# Side-chain swaps in a nanobody against a toxin domain

The target was a polymorphic toxin type 50 domain-containing protein from Bacillota.

Target sequence: MLTGDADKLLDEFAATGTKVSEYKERVDFGQCIGKFYNIKTGLYEETTMGMITYGKNGAHIIPSNPNVY

Starting nanobody (both chains numbered sequentially): QVKLQESGGGLVQPGGSLRLSCASSVPLSSIKSYGWYRQAPGKQRELVAGINSYGRLNYADSVKGRFTISRDDAKNTVFLQMNSLTTEDTAVYYCNAKDVLDDRLVDYWGQGTQVTVSS

All structures and binding effects described here were computed, and none was measured in a laboratory.

## Candidate 1

Swapping aspartate 103 to glycine in the nanobody's CDR3 left predicted binding about the same. Asp103 had rested against target Gly55, while glycine only grazed that residue and target Tyr23 and Tyr54. The acidic side chain apparently contributed little. The starting design was kept.

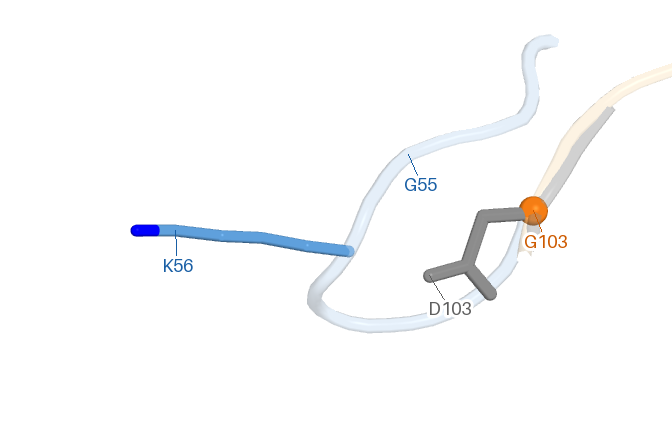
Aspartate 103 to glycine near target Gly55 and Lys56, with the old side chain gray, the new one orange and target residues blue. Throughout, dashed lines are the polar contacts of just the one model drawn; the text goes by what most predictions agree on, which may be fewer bonds.

## Candidate 2

Changing aspartate 107 to phenylalanine in CDR3 gave a poorer predicted binder. Asp107 had formed a salt bridge with target Lys19, which an uncharged ring cannot do. The complex could no longer be modelled with confidence, suggesting that the charge pair mattered.

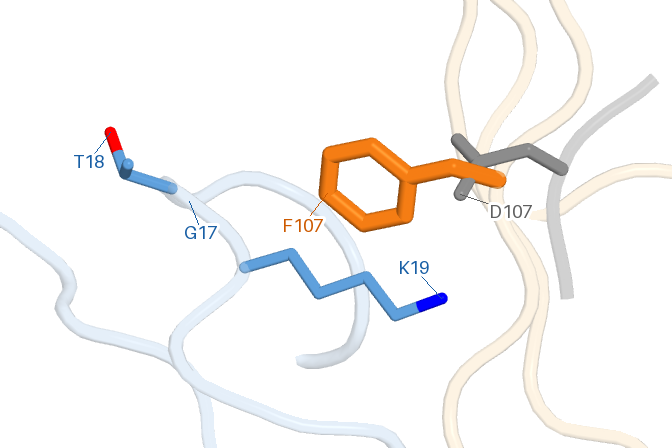
Aspartate 107 to phenylalanine, with target Gly17, Thr18 and Lys19.

## Candidate 3

The CDR2 swaps tyrosine 54 to isoleucine and arginine 56 to histidine made a poorer predicted binder. Both original residues had gripped a target helix: the binder's Tyr54 hydrogen-bonded to Asp11 and lay against Asp11 and Glu12, while its Arg56 paired with Glu12 and touched Phe13. Isoleucine lacks a hydroxyl and histidine is mostly uncharged, so either could have hurt. No reliable pose emerged.

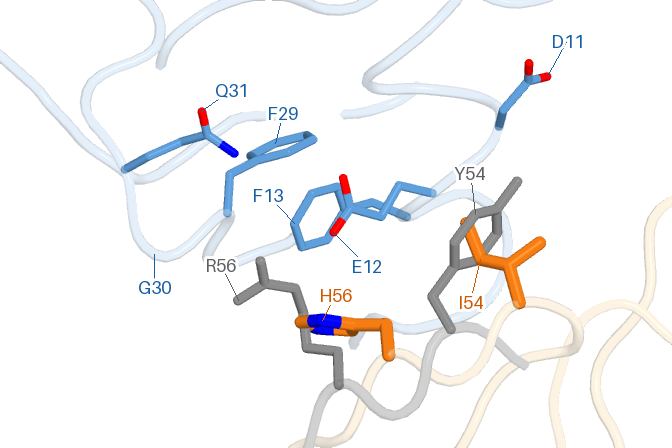
Tyrosine 54 to isoleucine and arginine 56 to histidine, with target Asp11, Glu12 and Phe13.

## Candidate 4

With asparagine 52 to threonine and asparagine 58 to lysine, both in CDR2, the nanobody was a better predicted binder. Thr52 kept the packing on target Thr16 but gave up a hydrogen bond to the target's Glu12 backbone. Where Asn58 had only brushed Thr16, the longer lysine hydrogen-bonded to its backbone. The binder's Lys32 also gained a bond to the backbone of target Asp11. Neither swap could be credited alone, and both entered the best design so far.

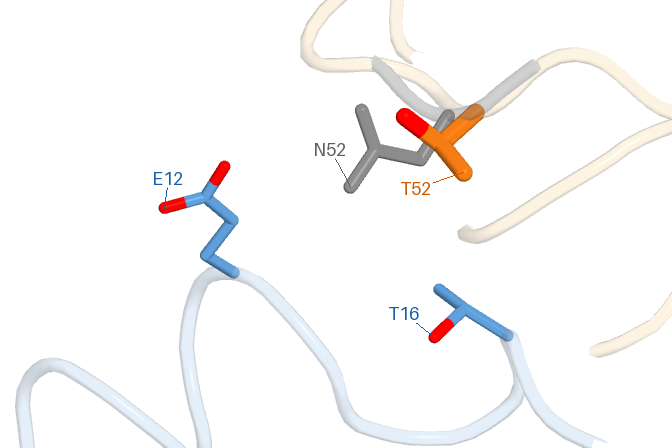
Asparagine 52 to threonine, with target Glu12 and Thr16.

## Candidate 5

Taking lysine 58 to tyrosine produced a poorer predicted binder than the best design so far. The ring made no lasting target contact, so the bond to the target's Thr16 backbone vanished, as did the salt bridge from binder Arg56 to target Glu12. A flexible hydrogen-bond donor seemed to fit here more easily.

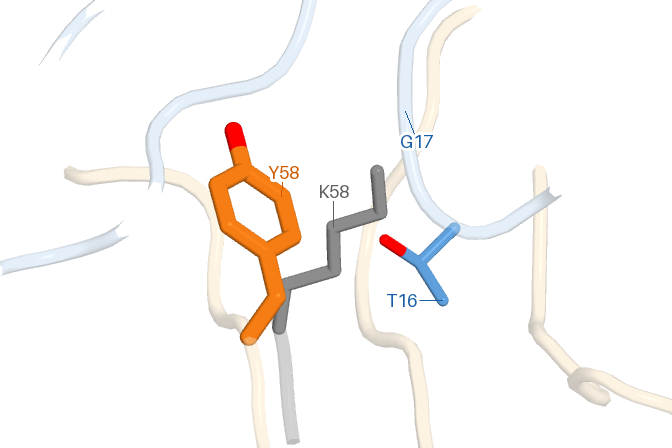
Lysine 58 to tyrosine, with target Thr16 and Gly17.

## Candidate 6

Serine 33 to phenylalanine in CDR1, with aspartate 103 to asparagine in CDR3, yielded a better predicted binder. Ser33 had hydrogen-bonded to the backbone of target Ala15, whereas Phe33 packed against target Thr16. Asn103 sat on target Gly55, as aspartate had. Added nonpolar contact may have helped, though the loss of negative charge could have too. Both swaps were carried forward.

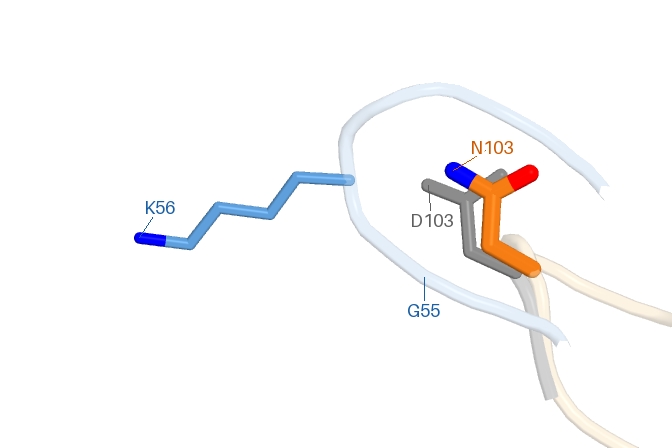
Aspartate 103 to asparagine, with target Gly55 and Lys56.

## Candidate 7

Combining tyrosine 54 to glycine with leucine 105 to isoleucine made a poorer predicted binder. Glycine abandoned target Asp11 and Glu12. In CDR3, Leu105 had nestled among target Ala15, Lys19, Glu22, Glu25 and Tyr54, with a backbone-to-backbone hydrogen bond to Glu22. Isoleucine, which branches closer to the backbone, kept all of this except the Ala15 contact. Either loss could have contributed.

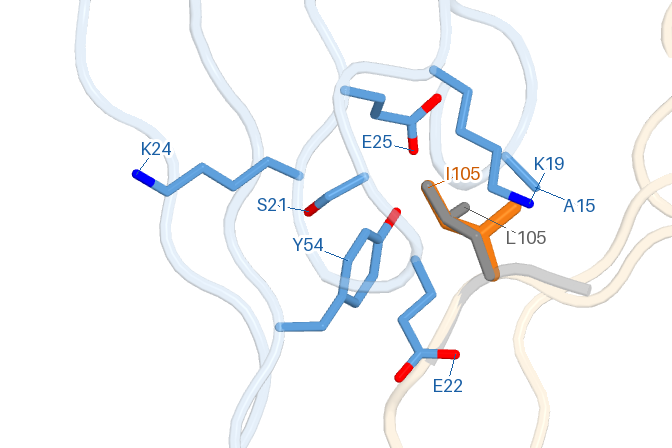
Leucine 105 to isoleucine, with target Ala15, Lys19, Glu22, Glu25 and Tyr54.

## Candidate 8

A poorer predicted binder came from tyrosine 54 to lysine plus aspartate 99 to histidine. Lys54 formed a salt bridge with target Asp11 and still touched Glu12, but lost the ring's packing on Asp11. In CDR3, His99 merely skimmed target Ala15, like aspartate. The charge pair may have been an inadequate substitute for the ring, although histidine could share the blame.

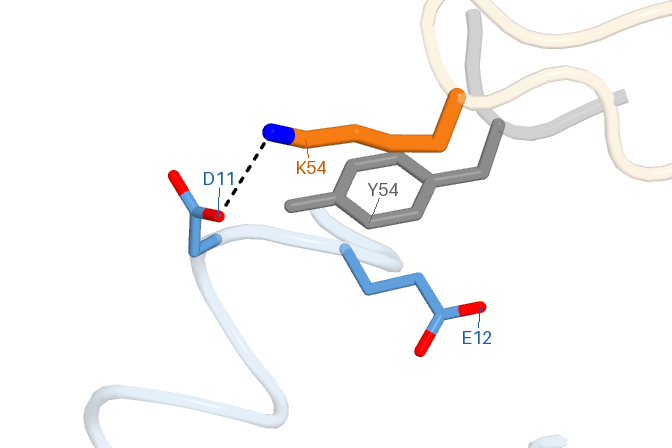
Tyrosine 54 to lysine, with target Asp11 and Glu12.

## Candidate 9

Valine 100 to tyrosine and asparagine 103 to glycine, both in CDR3, gave a far poorer predicted binder. Tyr100 kept valine's contact with target Tyr54 and added target Ala14, while Gly103 lost the packing on target Gly55. Glycine had been tolerated in candidate 1, casting suspicion on the bulky tyrosine, but the contacts did not explain so large a drop.

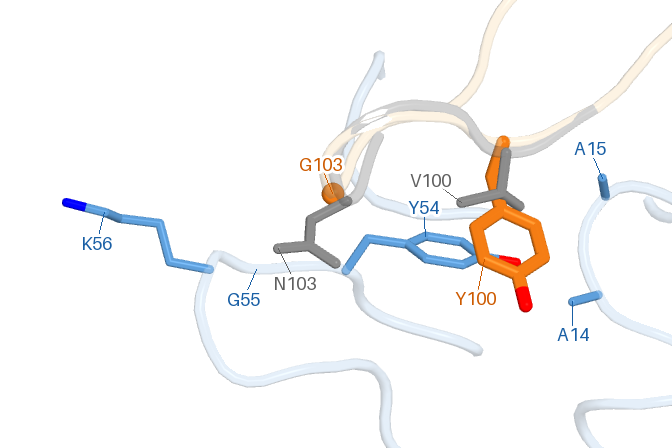
Valine 100 to tyrosine and asparagine 103 to glycine, with target Ala14, Tyr54 and Gly55.

## Candidate 10

After the swaps tyrosine 54 to lysine and leucine 105 to lysine, the nanobody was a far poorer predicted binder. Lys54 paired with target Asp11 but lost the ring's packing. Lys105 gained hydrogen bonds involving target Ala15 and Lys19, yet stopped packing on target Glu22 and Tyr54. Binder Lys98 and Val100 picked up contacts, but the Lys58 bond to target Thr16 and the Asp107 bridge to target Lys19 disappeared. A new positive charge beside Lys19 may have unsettled the site.

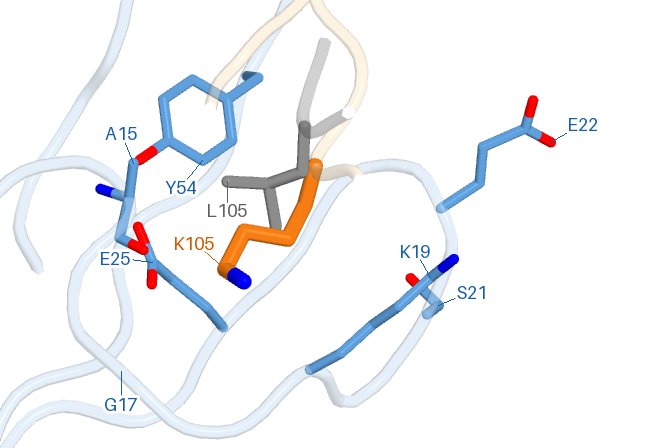
Leucine 105 to lysine, with target Ala15, Lys19, Glu22, Glu25 and Tyr54.

## Candidate 11

Lysine 32 to isoleucine in CDR1, together with arginine 56 to isoleucine, made a far poorer predicted binder. Lys32 had bonded to the backbone of target Asp11 and touched Ala15, while Arg56 had paired with target Glu12. No trustworthy pose remained, plausibly because hydrocarbon side chains could not complement this acidic helix.

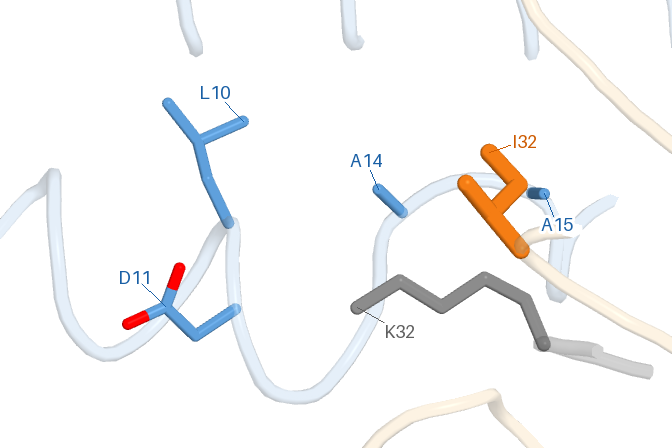
Lysine 32 to isoleucine, with target Leu10, Asp11, Ala14 and Ala15.

## Candidate 12

Tyrosine 54 to asparagine with leucine 105 to isoleucine resulted in a poorer predicted binder. Asparagine can hydrogen-bond but was apparently too short, missing target Asp11 and scarcely reaching Glu12. Ile105 again lost target Ala15, and the two effects could not be separated.

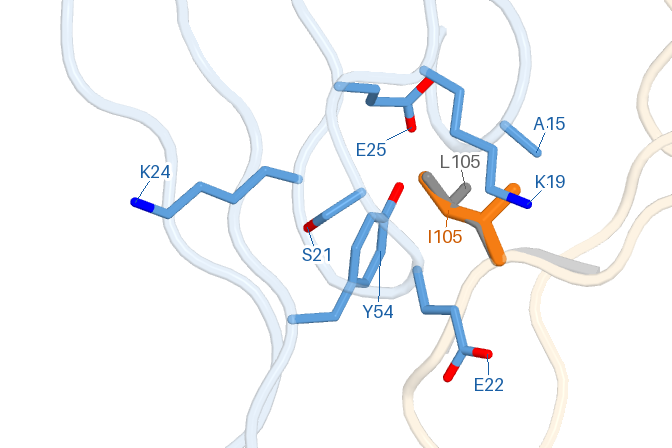
Leucine 105 to isoleucine, with target Ala15, Lys19, Glu22, Glu25 and Tyr54.

## Candidate 13

The CDR3 swaps asparagine 103 to aspartate and arginine 104 to proline gave a far poorer predicted binder. Asn103 had lain on target Gly55, and Arg104 along target Glu22 and Tyr23. The new pose was too uncertain to interpret. Earlier designs had accommodated Asp103, so the likelier cause was proline, which removes arginine's reach and constrains the backbone.

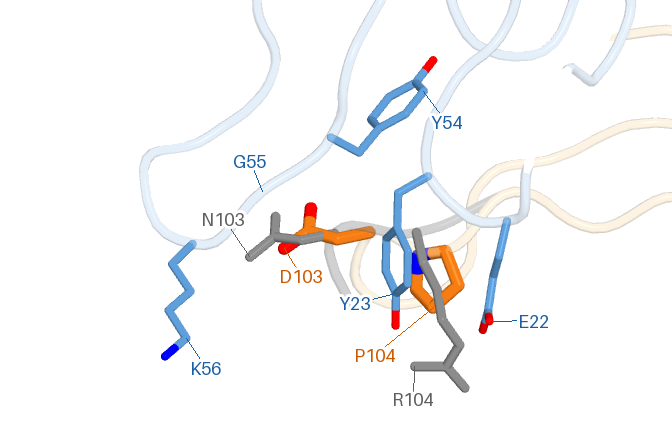
Asparagine 103 to aspartate and arginine 104 to proline, with target Glu22, Tyr23 and Gly55.

## Candidate 14

A far poorer predicted binder followed from arginine 56 to valine and arginine 104 to asparagine. Val56 still touched target Phe13 but could not pair with Glu12, and Asn104 hardly reached target Glu22 and Tyr23. The binder's Leu105 shifted its packing from target Glu22 to Lys24, and its Lys58 gained a bond to target Thr16. Removing long, positive side chains near target glutamates probably outweighed these gains.

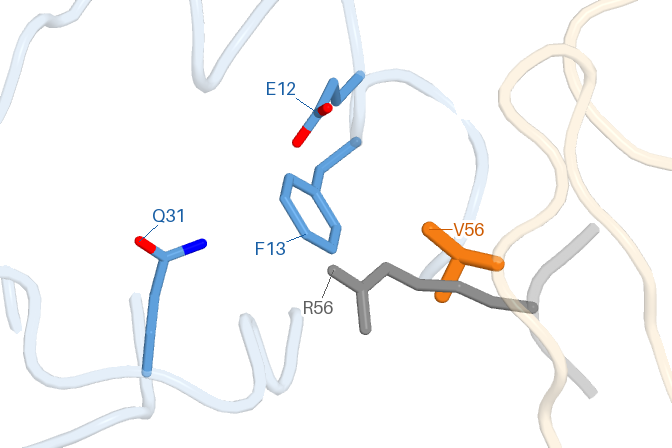
Arginine 56 to valine, with target Glu12, Phe13 and Gln31.

## Candidate 15

On its own, aspartate 102 to glycine in CDR3 made a poorer predicted binder. Neither residue held a steady target contact, so the contacts offered no explanation. Glycine may have loosened the loop.

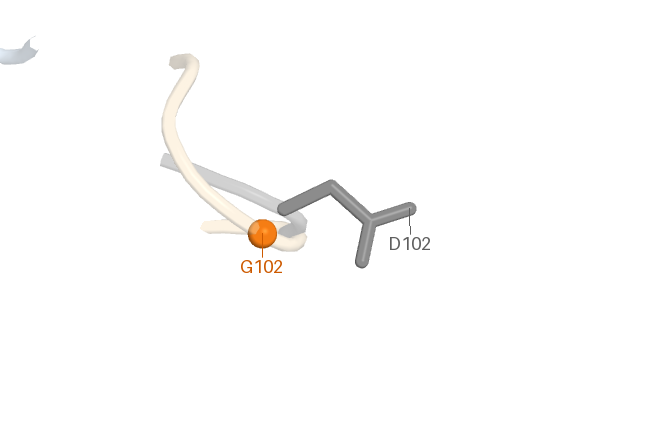
Aspartate 102 to glycine, with no target residue close enough to be drawn.

## Candidate 16

Predicted binding was essentially unchanged by asparagine 103 to histidine. Histidine kept the packing on target Gly55 and added a hydrogen bond to its backbone, perhaps merely replacing a bond to water. Asn103 was retained.

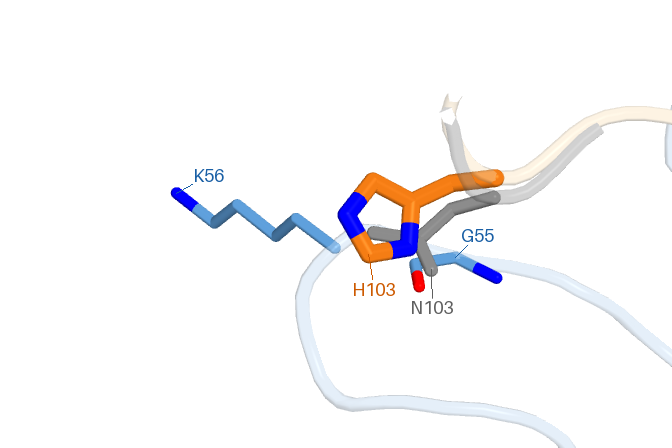
Asparagine 103 to histidine, with target Gly55 and Lys56.

## Candidate 17

Swapping lysine 98 to arginine in CDR3 gave a better predicted binder. In the best design so far, Lys98 had only grazed target Ala15. Arginine packed against target Ala15 and Lys19 and hydrogen-bonded to the backbone of Gly17. The charge was unchanged, so its greater reach and broad guanidinium group probably made the difference. Arg98 was carried forward.

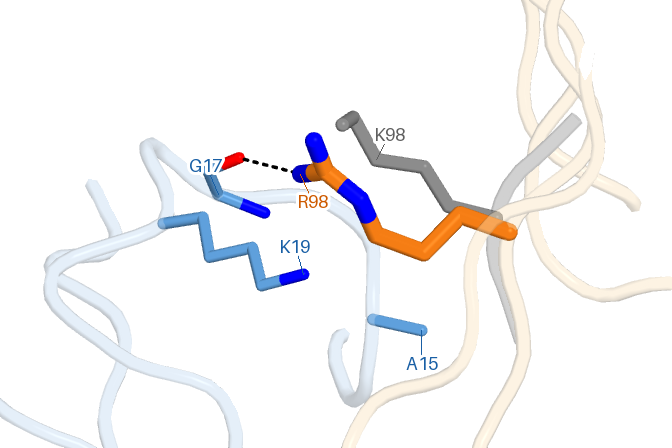
Lysine 98 to arginine, with target Ala15, Gly17 and Lys19.

## Candidate 18

With valine 100 to arginine and arginine 104 to lysine, the nanobody became a poorer predicted binder. Arg100 touched target Tyr54, as valine had. Lys104 kept the packing on target Glu22 and Tyr23 but lost the salt bridge to Glu22 that Arg104 had by then formed. A bridge from binder Lys32 to target Asp11 also disappeared. Positive charge alone seemed insufficient at 104, though either swap could have been responsible.

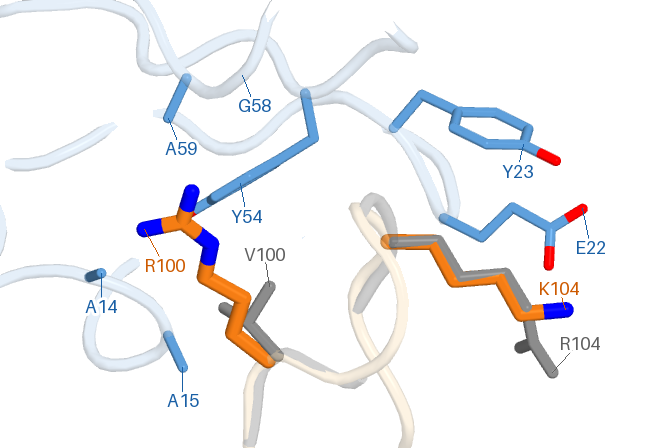
Valine 100 to arginine and arginine 104 to lysine, with target Glu22, Tyr23 and Tyr54.

## The final design

Candidate 17 was the best overall, a far better predicted binder than the start, with a confidently modelled interface. It carried the new residues Phe33, Thr52, Lys58, Arg98 and Asn103.

Final sequence: QVKLQESGGGLVQPGGSLRLSCASSVPLSSIKFYGWYRQAPGKQRELVAGITSYGRLKYADSVKGRFTISRDDAKNTVFLQMNSLTTEDTAVYYCNARDVLDNRLVDYWGQGTQVTVSS

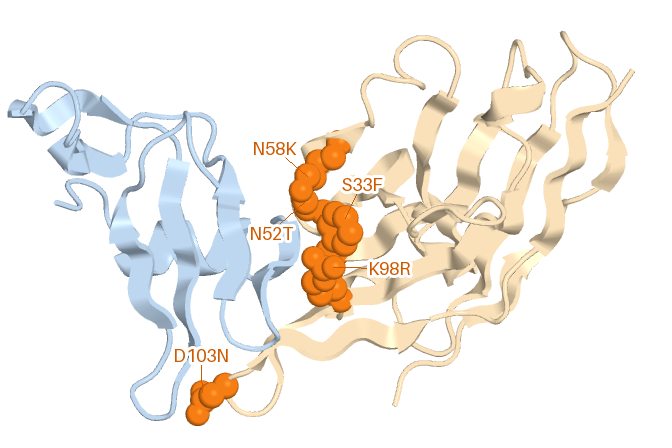
The final complex, with the target pale blue, the binder pale orange and side chains that differ from the start as orange spheres.

## What this target wants

At the target's acidic helix, the predictions favored binder Lys32 and Tyr54 against Asp11, and Arg56 against Glu12. Along the target loop from Ala15 to Gly17, they favored packing from binder Phe33 and Thr52, with long donors, Lys58 and Arg98, reaching the backbone.

In the rest of CDR3, they favored compact, nonpolar Val100 and Leu105 against target Tyr54, Arg104 paired with target Glu22, and Asp107 paired with target Lys19. Binder position 103 tolerated several side chains, whereas Asp102 was worth keeping despite making no steady contact.

The predictions argued against stripping the charges that faced oppositely charged target residues, replacing the binder's Tyr54 or Leu105, and putting glycine at 102 or proline at 104. Many of these changes were tried only in pairs, so the firmest single-position preferences were Lys58 over tyrosine, Arg98 over lysine, Asp102 over glycine and Asp107 over phenylalanine.